A phenylalanine lies among valines and a leucine on the β-sheet of this target, a thioesterase domain-containing protein, forming a nonpolar patch bordered by charged and polar side chains.

The target sequence is: MDTHSADDSAVPPGWRKRALPGFAGLIGPLWVRKEDDGWAYGLLTTADHLNPAGVVHGGLLTALLDHGISAIAWEALGRRACVTVQLDTHFLAATREGQFLQVRGRVARATSSLVFMQGELSADGEVVATAVAVLKQVGPPRKTGGESAAGGPAAGKPAAGTPAE

The starting design, a 74-residue minibinder, is: LTPMDLELVRAALKLARYHIDKGYGDPERVAEFARLEALFAAGRVTPADASAAYELATELVEEAFAAGDTDFMH

Structure prediction before any mutation:
């Protein structure tokens, strides 16, 4: 007998669903969780995410890494717009439909206009892909002029990082 | 050097090589970049070489962006 929330049972406690516009919404919904050291980004995989061989498409993993890494960078760097200029991904294990994928990352180094990010994608407690990204900060530093969506709420707002590319 | 530090330096080298191949960078620093690049390819990089490679690569990339990057800001 199913509970009222059985369809979310693969999502661990503390994650919140976010409906986002654009590509993030197309692959989504995305999930977010605030953690002690920053934000984590999640995706529950479905049949629409599979390649012809029936495993989760490498392009889906790459998109999720890019989104999560960009959102983490945006939060860590004062919500400055960034564009991805390099994304190096290593696929370490296959993933399957129904897994809850999680992205975490950090600013590894920064220069005046370049940001070096590292990220990991995990499924079921195992790292299944890693990435190193180089982002370029574009335009002047953003100030807090944000309202809700346009200014990007700090919690669970990854869209600002994505559209900058 | 940790594996992650080397991965970060390799990312910087790759990006700098792309811009050098487009014609950016003064000849003296491009020659030094090529020397450091060869040490990485040979597996003979020291921590000092890795640090020098990272700094030179990022300088070259930032200068290339300043010289040609205005198109991305419009």
């Amino acid at each position: 007998m199913d509970t009222h929330s059985a369809d979310d049972s693969a999502v661990p406690p503390g994650w919140r669903k976010r409906a986002l516009p654009g590509f993030a919404g197309l692959i989504g919904p995305l999930w977010v969780r605030k953690e002690d050291d920053g934000w984590a980004y999640g995706l529950l995989t479905t049949a629409d995410h599979l390649n012809p061989a029936g495993v989760v498409h490498g392009g889906l993993l790459t998109a999720l890494l890019d989104h999560g890494i960009s959102a983490i960078a945006w939060e860590a760097l004062g919500r400055r717009a960034c564009v991805t200029v390099q994304l190096d991904t290593h696929f370490l294990a296959a993933t399957r439909e129904g897994q809850f994928l999680q992205v975490r990352g950090r600013v590894a180094r920064a220069t005046s206009s370049l940001v070096f990010m590292q990220g990991e994608l995990s499924a079921d407690g195992e790292v299944v892909a890693t990435a190193v990204a180089v982002l370029k900060q574009v335009g002047p530093p953003r100030k807090t002029g944000g309202e809700s969506a346009a200014g990007g709420p700090a919690a669970g707002k990854p869209a600002a990082g994505t559209p900058a590319e | 050097l940790t594996p992650m530090d080397l991965e970060l330096v390799r990312a910087a080298l790759k990006l700098a090589r792309y811009h050098i191949d487009k014609g950016y960078g003064d000849p003296e620093r491009v020659a030094e970049f090529a020397r450091l690049e060869a040490l990485f390819a040979a597996g003979r990089v020291t921590p000092a070489d890795a640090s020098a490679a990272y700094e030179l690569a990022t300088e070259l990339v930032e200068e290339a962006f300043a010289a040609g990057d205005t198109d991305f800001m419009h």

That phenylalanine is the target's F116, and the binder lays helices 1 and 3 over it. Below, residues numbered up to 74 belong to the binder and all higher numbers to the target. Every structure, and every rise or fall in binding, is computed and has not been checked by experiment. Each step edits the template, meaning the best design so far.

Step 1 makes A11->L and A12->V in helix 1, and computed binding stays about level. L11 trades a backbone hydrogen bond to Q86 for packing against Q86, D88, V132, A133 and V134, while V12 stays on F116. The binder shifts, gaining polar contacts at Q118 and R106 but losing packing elsewhere, so the changes may cancel. The template is unchanged.

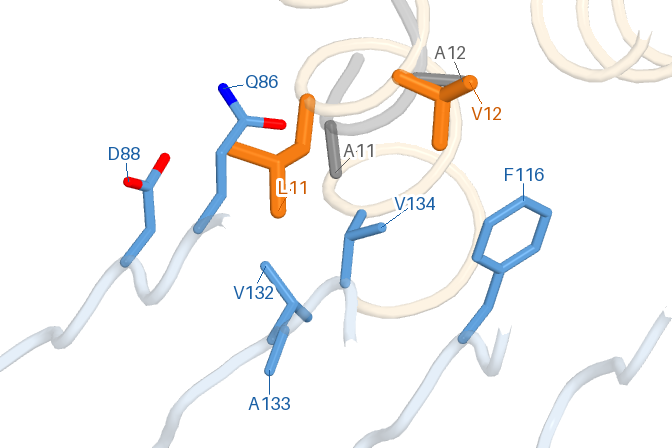
A11->L and A12->V beside Q86, F116 and V132, with old side chains gray, new ones orange and target residues blue. These views use one predicted model apiece and draw its polar contacts as dashes; the text counts only contacts that most of the models share.

Step 2, E7->R with A11->T, roughly ties in the prediction and is not kept. E7 hydrogen-bonds to H90, whereas the longer, positive R7 forms a salt bridge with D88 and hydrogen-bonds to T130. T11 rests on V132 and loses the bond to Q86. The pose moves, but the new polar network brings no net advantage.

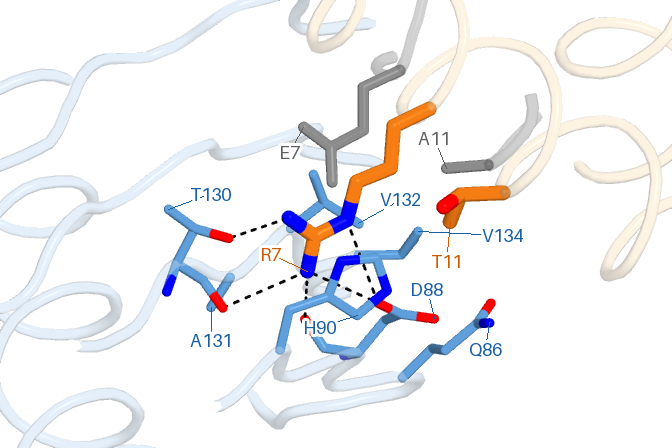
E7->R and A11->T with the target's Q86, D88, H90, T130 and V132.

Step 3 combines L15->S and V61->N, and computed binding goes down. In the template, L15 covers V85 and V134, and V61 in helix 3 meets L114. The variant cannot be placed reliably. Polar side chains probably suit this greasy surface poorly, though neither edit can be blamed alone.

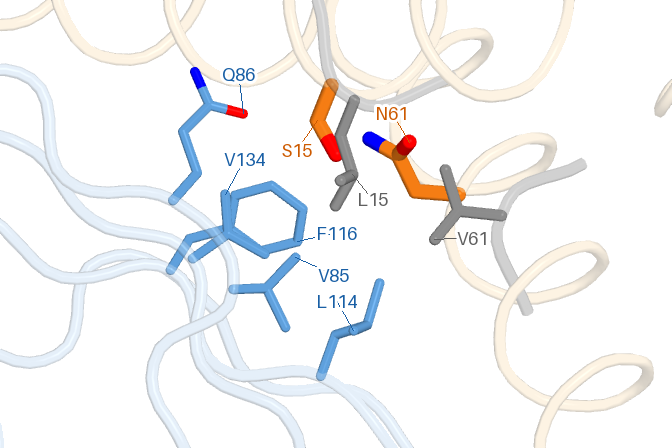
L15->S and V61->N near the target's V85, L114 and V134.

Step 4, E62->L, comes out behind in the prediction. From helix 3, E62 hydrogen-bonds to T111 and S112 in a target loop and leans on L114. A leucine side chain cannot make those bonds, which is a likely reason that no dependable pose emerges.

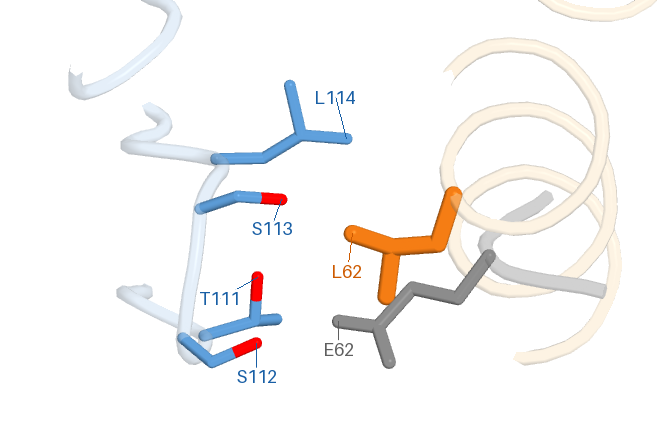
E62->L facing the target's T111, S112, S113 and L114.

With L8->Y and T58->L in step 5, computed binding falls. The template's L8 sits against A108, and T58 in helix 3 against T111 and F116. Both replacements are larger and may crowd the middle of the interface, but the variant's placement is too uncertain to show this.

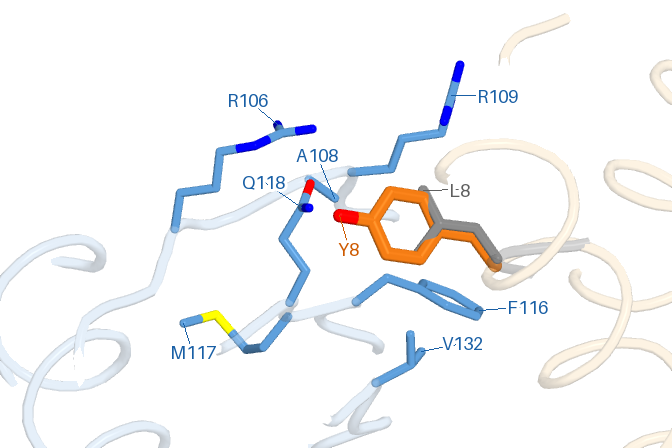
L8->Y, laid onto the earlier design's pose, among the target's A108, F116, Q118 and V132.

Step 6 pairs A12->V with L15->A and trails the template in the prediction. A12 normally touches F116, and L15 spans V85 and V134; the variant has no trustworthy pose. Since V12 is tolerated in step 1, the shortening at position 15 is the likelier cause.

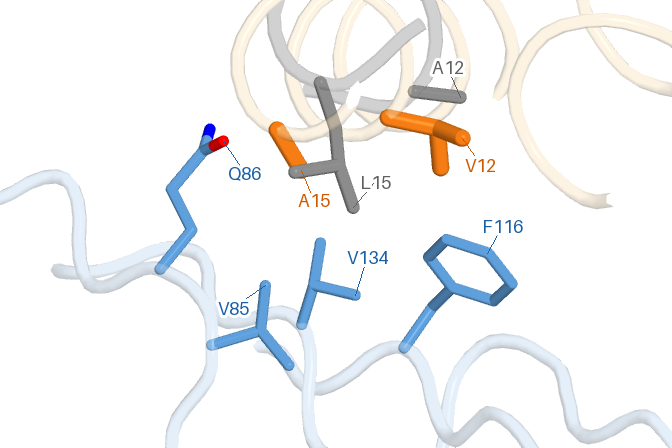
L15->A and A12->V with the target's V85, F116 and V134.

In step 7, L8->Q and F65->R send computed binding down. They replace the nonpolar side chains that meet A108 and, from helix 3, V85, L114 and K136. No reliable complex results. Arginine may be repelled by K136 and glutamine may be costly to bury, but the two effects are not separated.

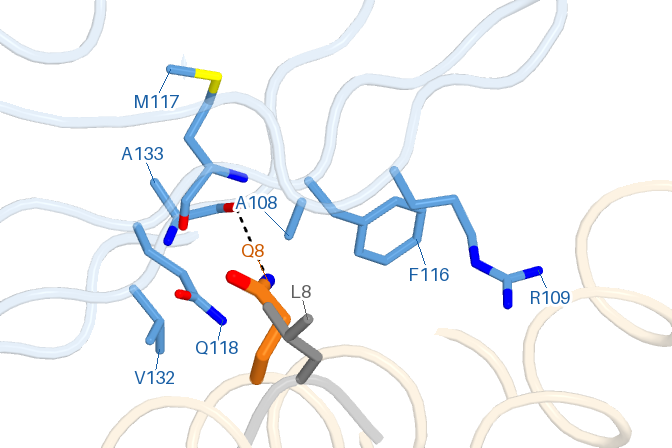
L8->Q near the target's A108, F116, M117 and Q118.

Step 8 makes L15->V alone, which comes out behind in the prediction. Valine is still nonpolar, but the binder's position becomes uncertain. In this template, the shorter branch may cover V85 and V134 less well than leucine does. The starting design remains the template.

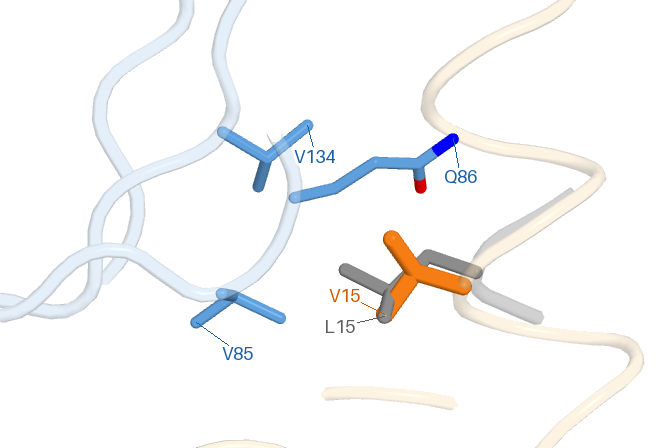
L15->V beside the target's V85, Q86 and V134.

Step 9, A12->I, leaves computed binding about where it is, and the edit is not retained. I12 meets F116 just as alanine does, while the K14–Q86 and T58–T111 packing and an E62–S112 hydrogen bond drop out. There appears to be room for the extra bulk, but it finds no new partner.

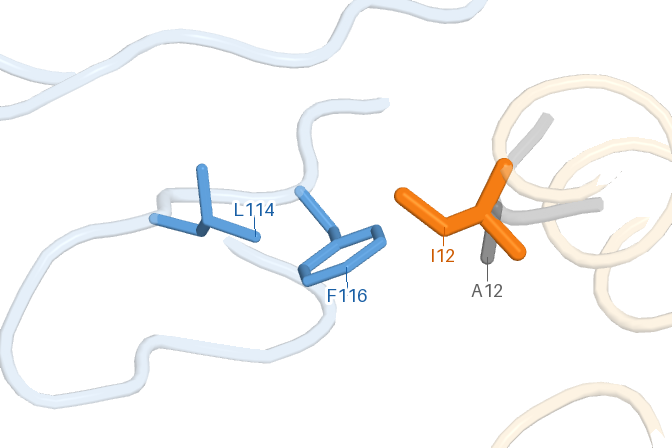
A12->I with the target's L114 and F116.

Step 10 brings M4->W and E7->Q, with little predicted change. Where M4 touches Q118, the broad ring of W4 also reaches E120, T130 and V132, although L15 loses V134. Q7 keeps the hydrogen bond to H90 and the contact with V132, suggesting that neither needs a charge. The template stands.

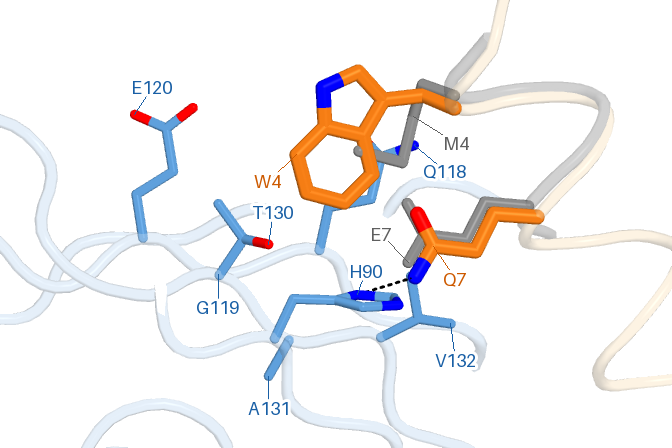
M4->W and E7->Q beside the target's H90, Q118, E120, T130 and V132.

Step 11 is F65->M, and computed binding goes up sharply. The ring of F65 contacts V85, L114 and K136, while M65 touches only K136. The binder resettles: L8 moves from A108 onto F116 and M117, D5 gains a hydrogen bond to Q118, and A11 and K14 let go of Q86. Methionine's own contacts do not explain the gain, so its flexibility may instead let helix 1 seat better. This variant becomes the template.

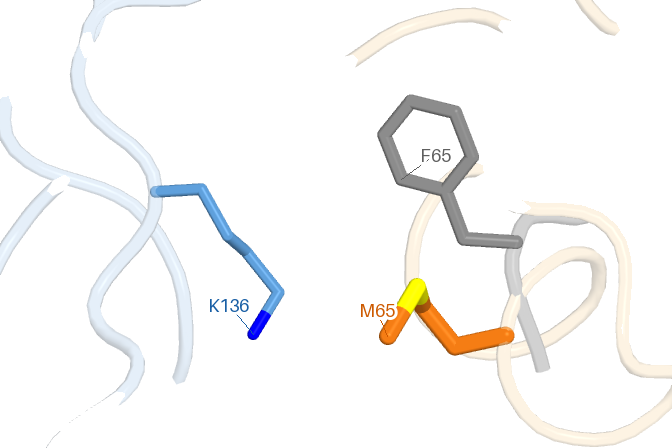
F65->M next to the target's K136, with the old binder laid onto the new pose.

Step 12, D5->A with M73->R, comes out far behind in the prediction and is dropped. In the template, D5 in helix 1 forms a salt bridge with R106 and a hydrogen bond with Q118; A5 only grazes Q118. M73, in the binder's tail loop, lies against K136, whereas R73 finds no lasting partner, perhaps because like charges repel. Helix 3 also loses hydrogen bonds to R109 and T111. Either edit, or both, could be responsible.

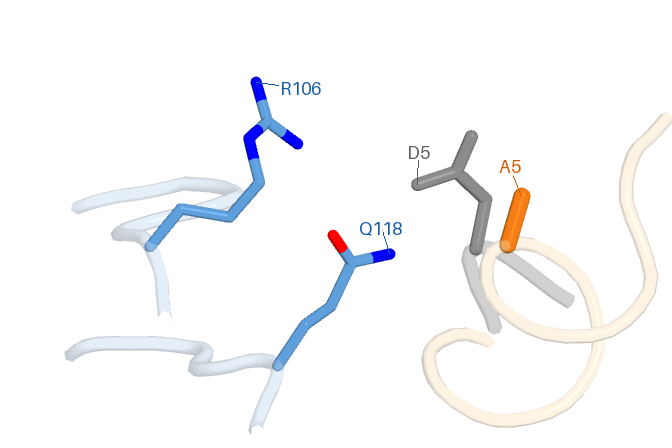
D5->A with the target's R106 and Q118.

Step 13 introduces A12->T and A16->I, and the pair comes out ahead in the prediction. T12 stays on F116, and position 16 of helix 1 has no persistent target contact before or after. Elsewhere, M4 reaches T130, A11 regains its backbone bond to Q86 and K14 forms a salt bridge with D88, while E7 leaves V132 and L8 leaves M117. The benefit may be an indirect adjustment of helix 1, and it cannot be assigned to one edit. Both enter the template.

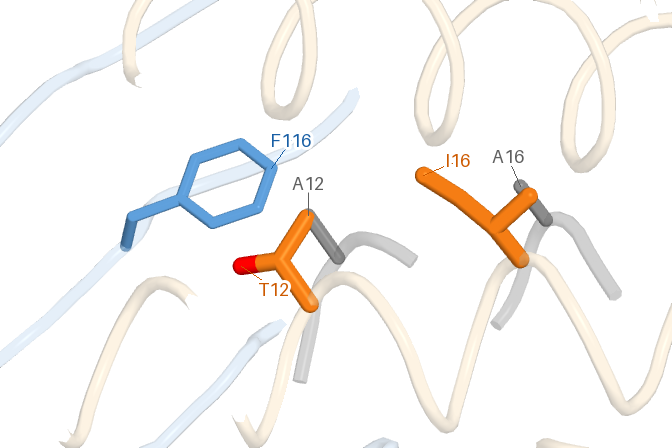
A12->T and A16->I with the target's F116.

For step 14, L15->F and V61->A, computed binding is about even. F15 keeps V85 but exchanges V134 for L114, and A61 keeps L114 but loses K136. A larger side chain on one helix may compensate for a smaller one on the other. Neither edit is carried forward.

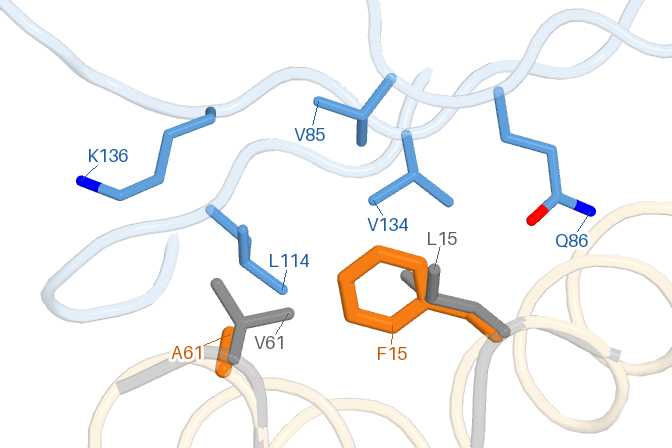
L15->F and V61->A among the target's V85, L114, V134 and K136.

Step 15, L15->Y, also draws about level in the prediction. Y15 retains V85 and V134 and adds L114, but the binder's M73 comes away from V83 and K136. An aromatic ring seems to fit here without offering an advantage, and the template keeps leucine.

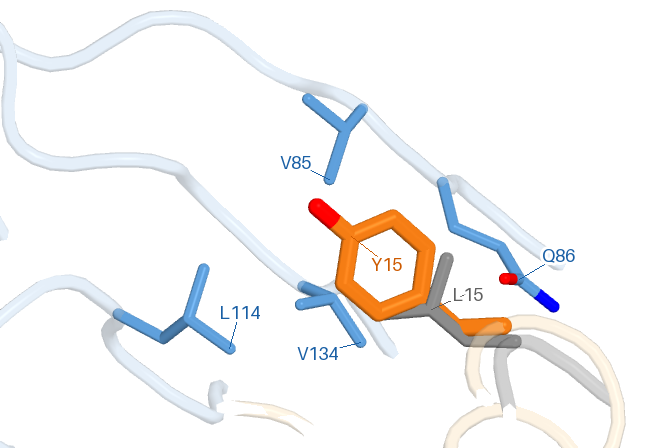
L15->Y beside the target's V85, L114 and V134.

Step 16 joins L15->V to M65->E, and computed binding goes up. V15 holds V85 and V134 and also touches Q86, while E65 turns simple packing against K136 into a salt bridge. K14 gains packing on Q86 and D88, and A11 loses its backbone bond. The charge pair is a plausible source of the gain, given that L15->V alone falls behind in step 8. The template differs from the one used there, however, so neither edit is isolated. Both are kept.

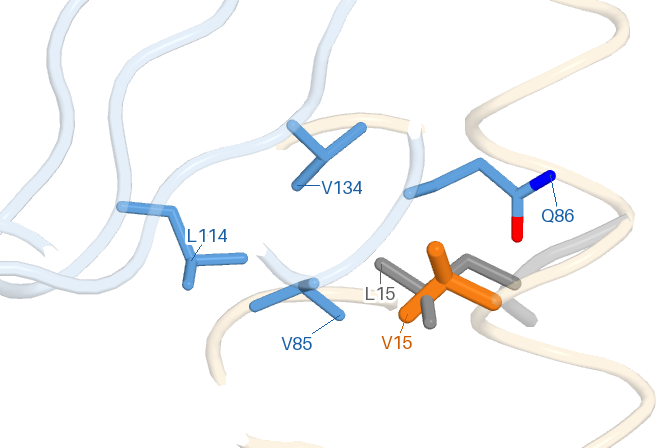
L15->V with the target's V85, Q86, L114 and V134.

The step 16 variant is the best overall and comes out far ahead of the start in the prediction, with a confidently modelled interface. It carries A12->T, L15->V, A16->I and, by way of methionine, F65->E.

Its sequence is: LTPMDLELVRATLKVIRYHIDKGYGDPERVAEFARLEALFAAGRVTPADASAAYELATELVEEAEAAGDTDFMH

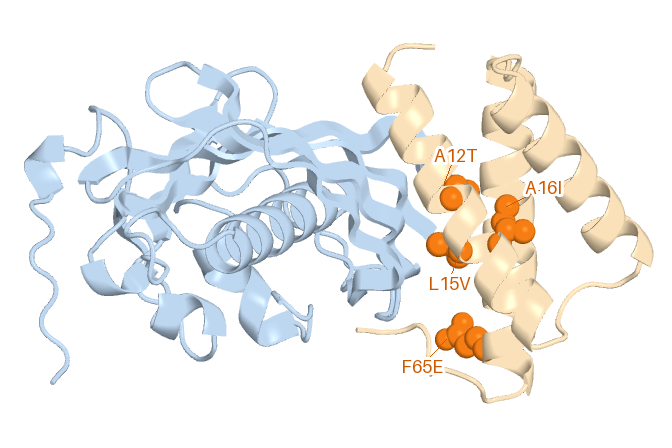
The whole final complex, with the target pale blue, the binder pale orange and side chains that differ from the start as orange spheres.

The predictions favor a binder that covers the nonpolar middle of the sheet with well-fitted side chains: L8, T12 and Y54 on F116, T58 and V61 on L114, and a hydrophobic residue at position 15 over V85 and V134. Leucine and aromatic rings serve there, while valine appears to depend on its surroundings. Extra bulk at positions 4, 11 or 15 adds contacts without a clear predicted benefit, and T12 is favored as a pair with I16.

Around that core, they favor matched polar partners: D5 at Q118, K14 at D88, S51 and E55 at R109, and E62 hydrogen-bonding to the S112 loop. Opposite K136, position 65 does best as a flexible or acidic residue, with the nonpolar F72 and M73 alongside. The clearest thing to avoid is a nonpolar replacement for E62. Paired edits also caution against alanine at 5, tyrosine or glutamine at 8, serine or alanine at 15, leucine at 58, asparagine at 61, and arginine facing K136.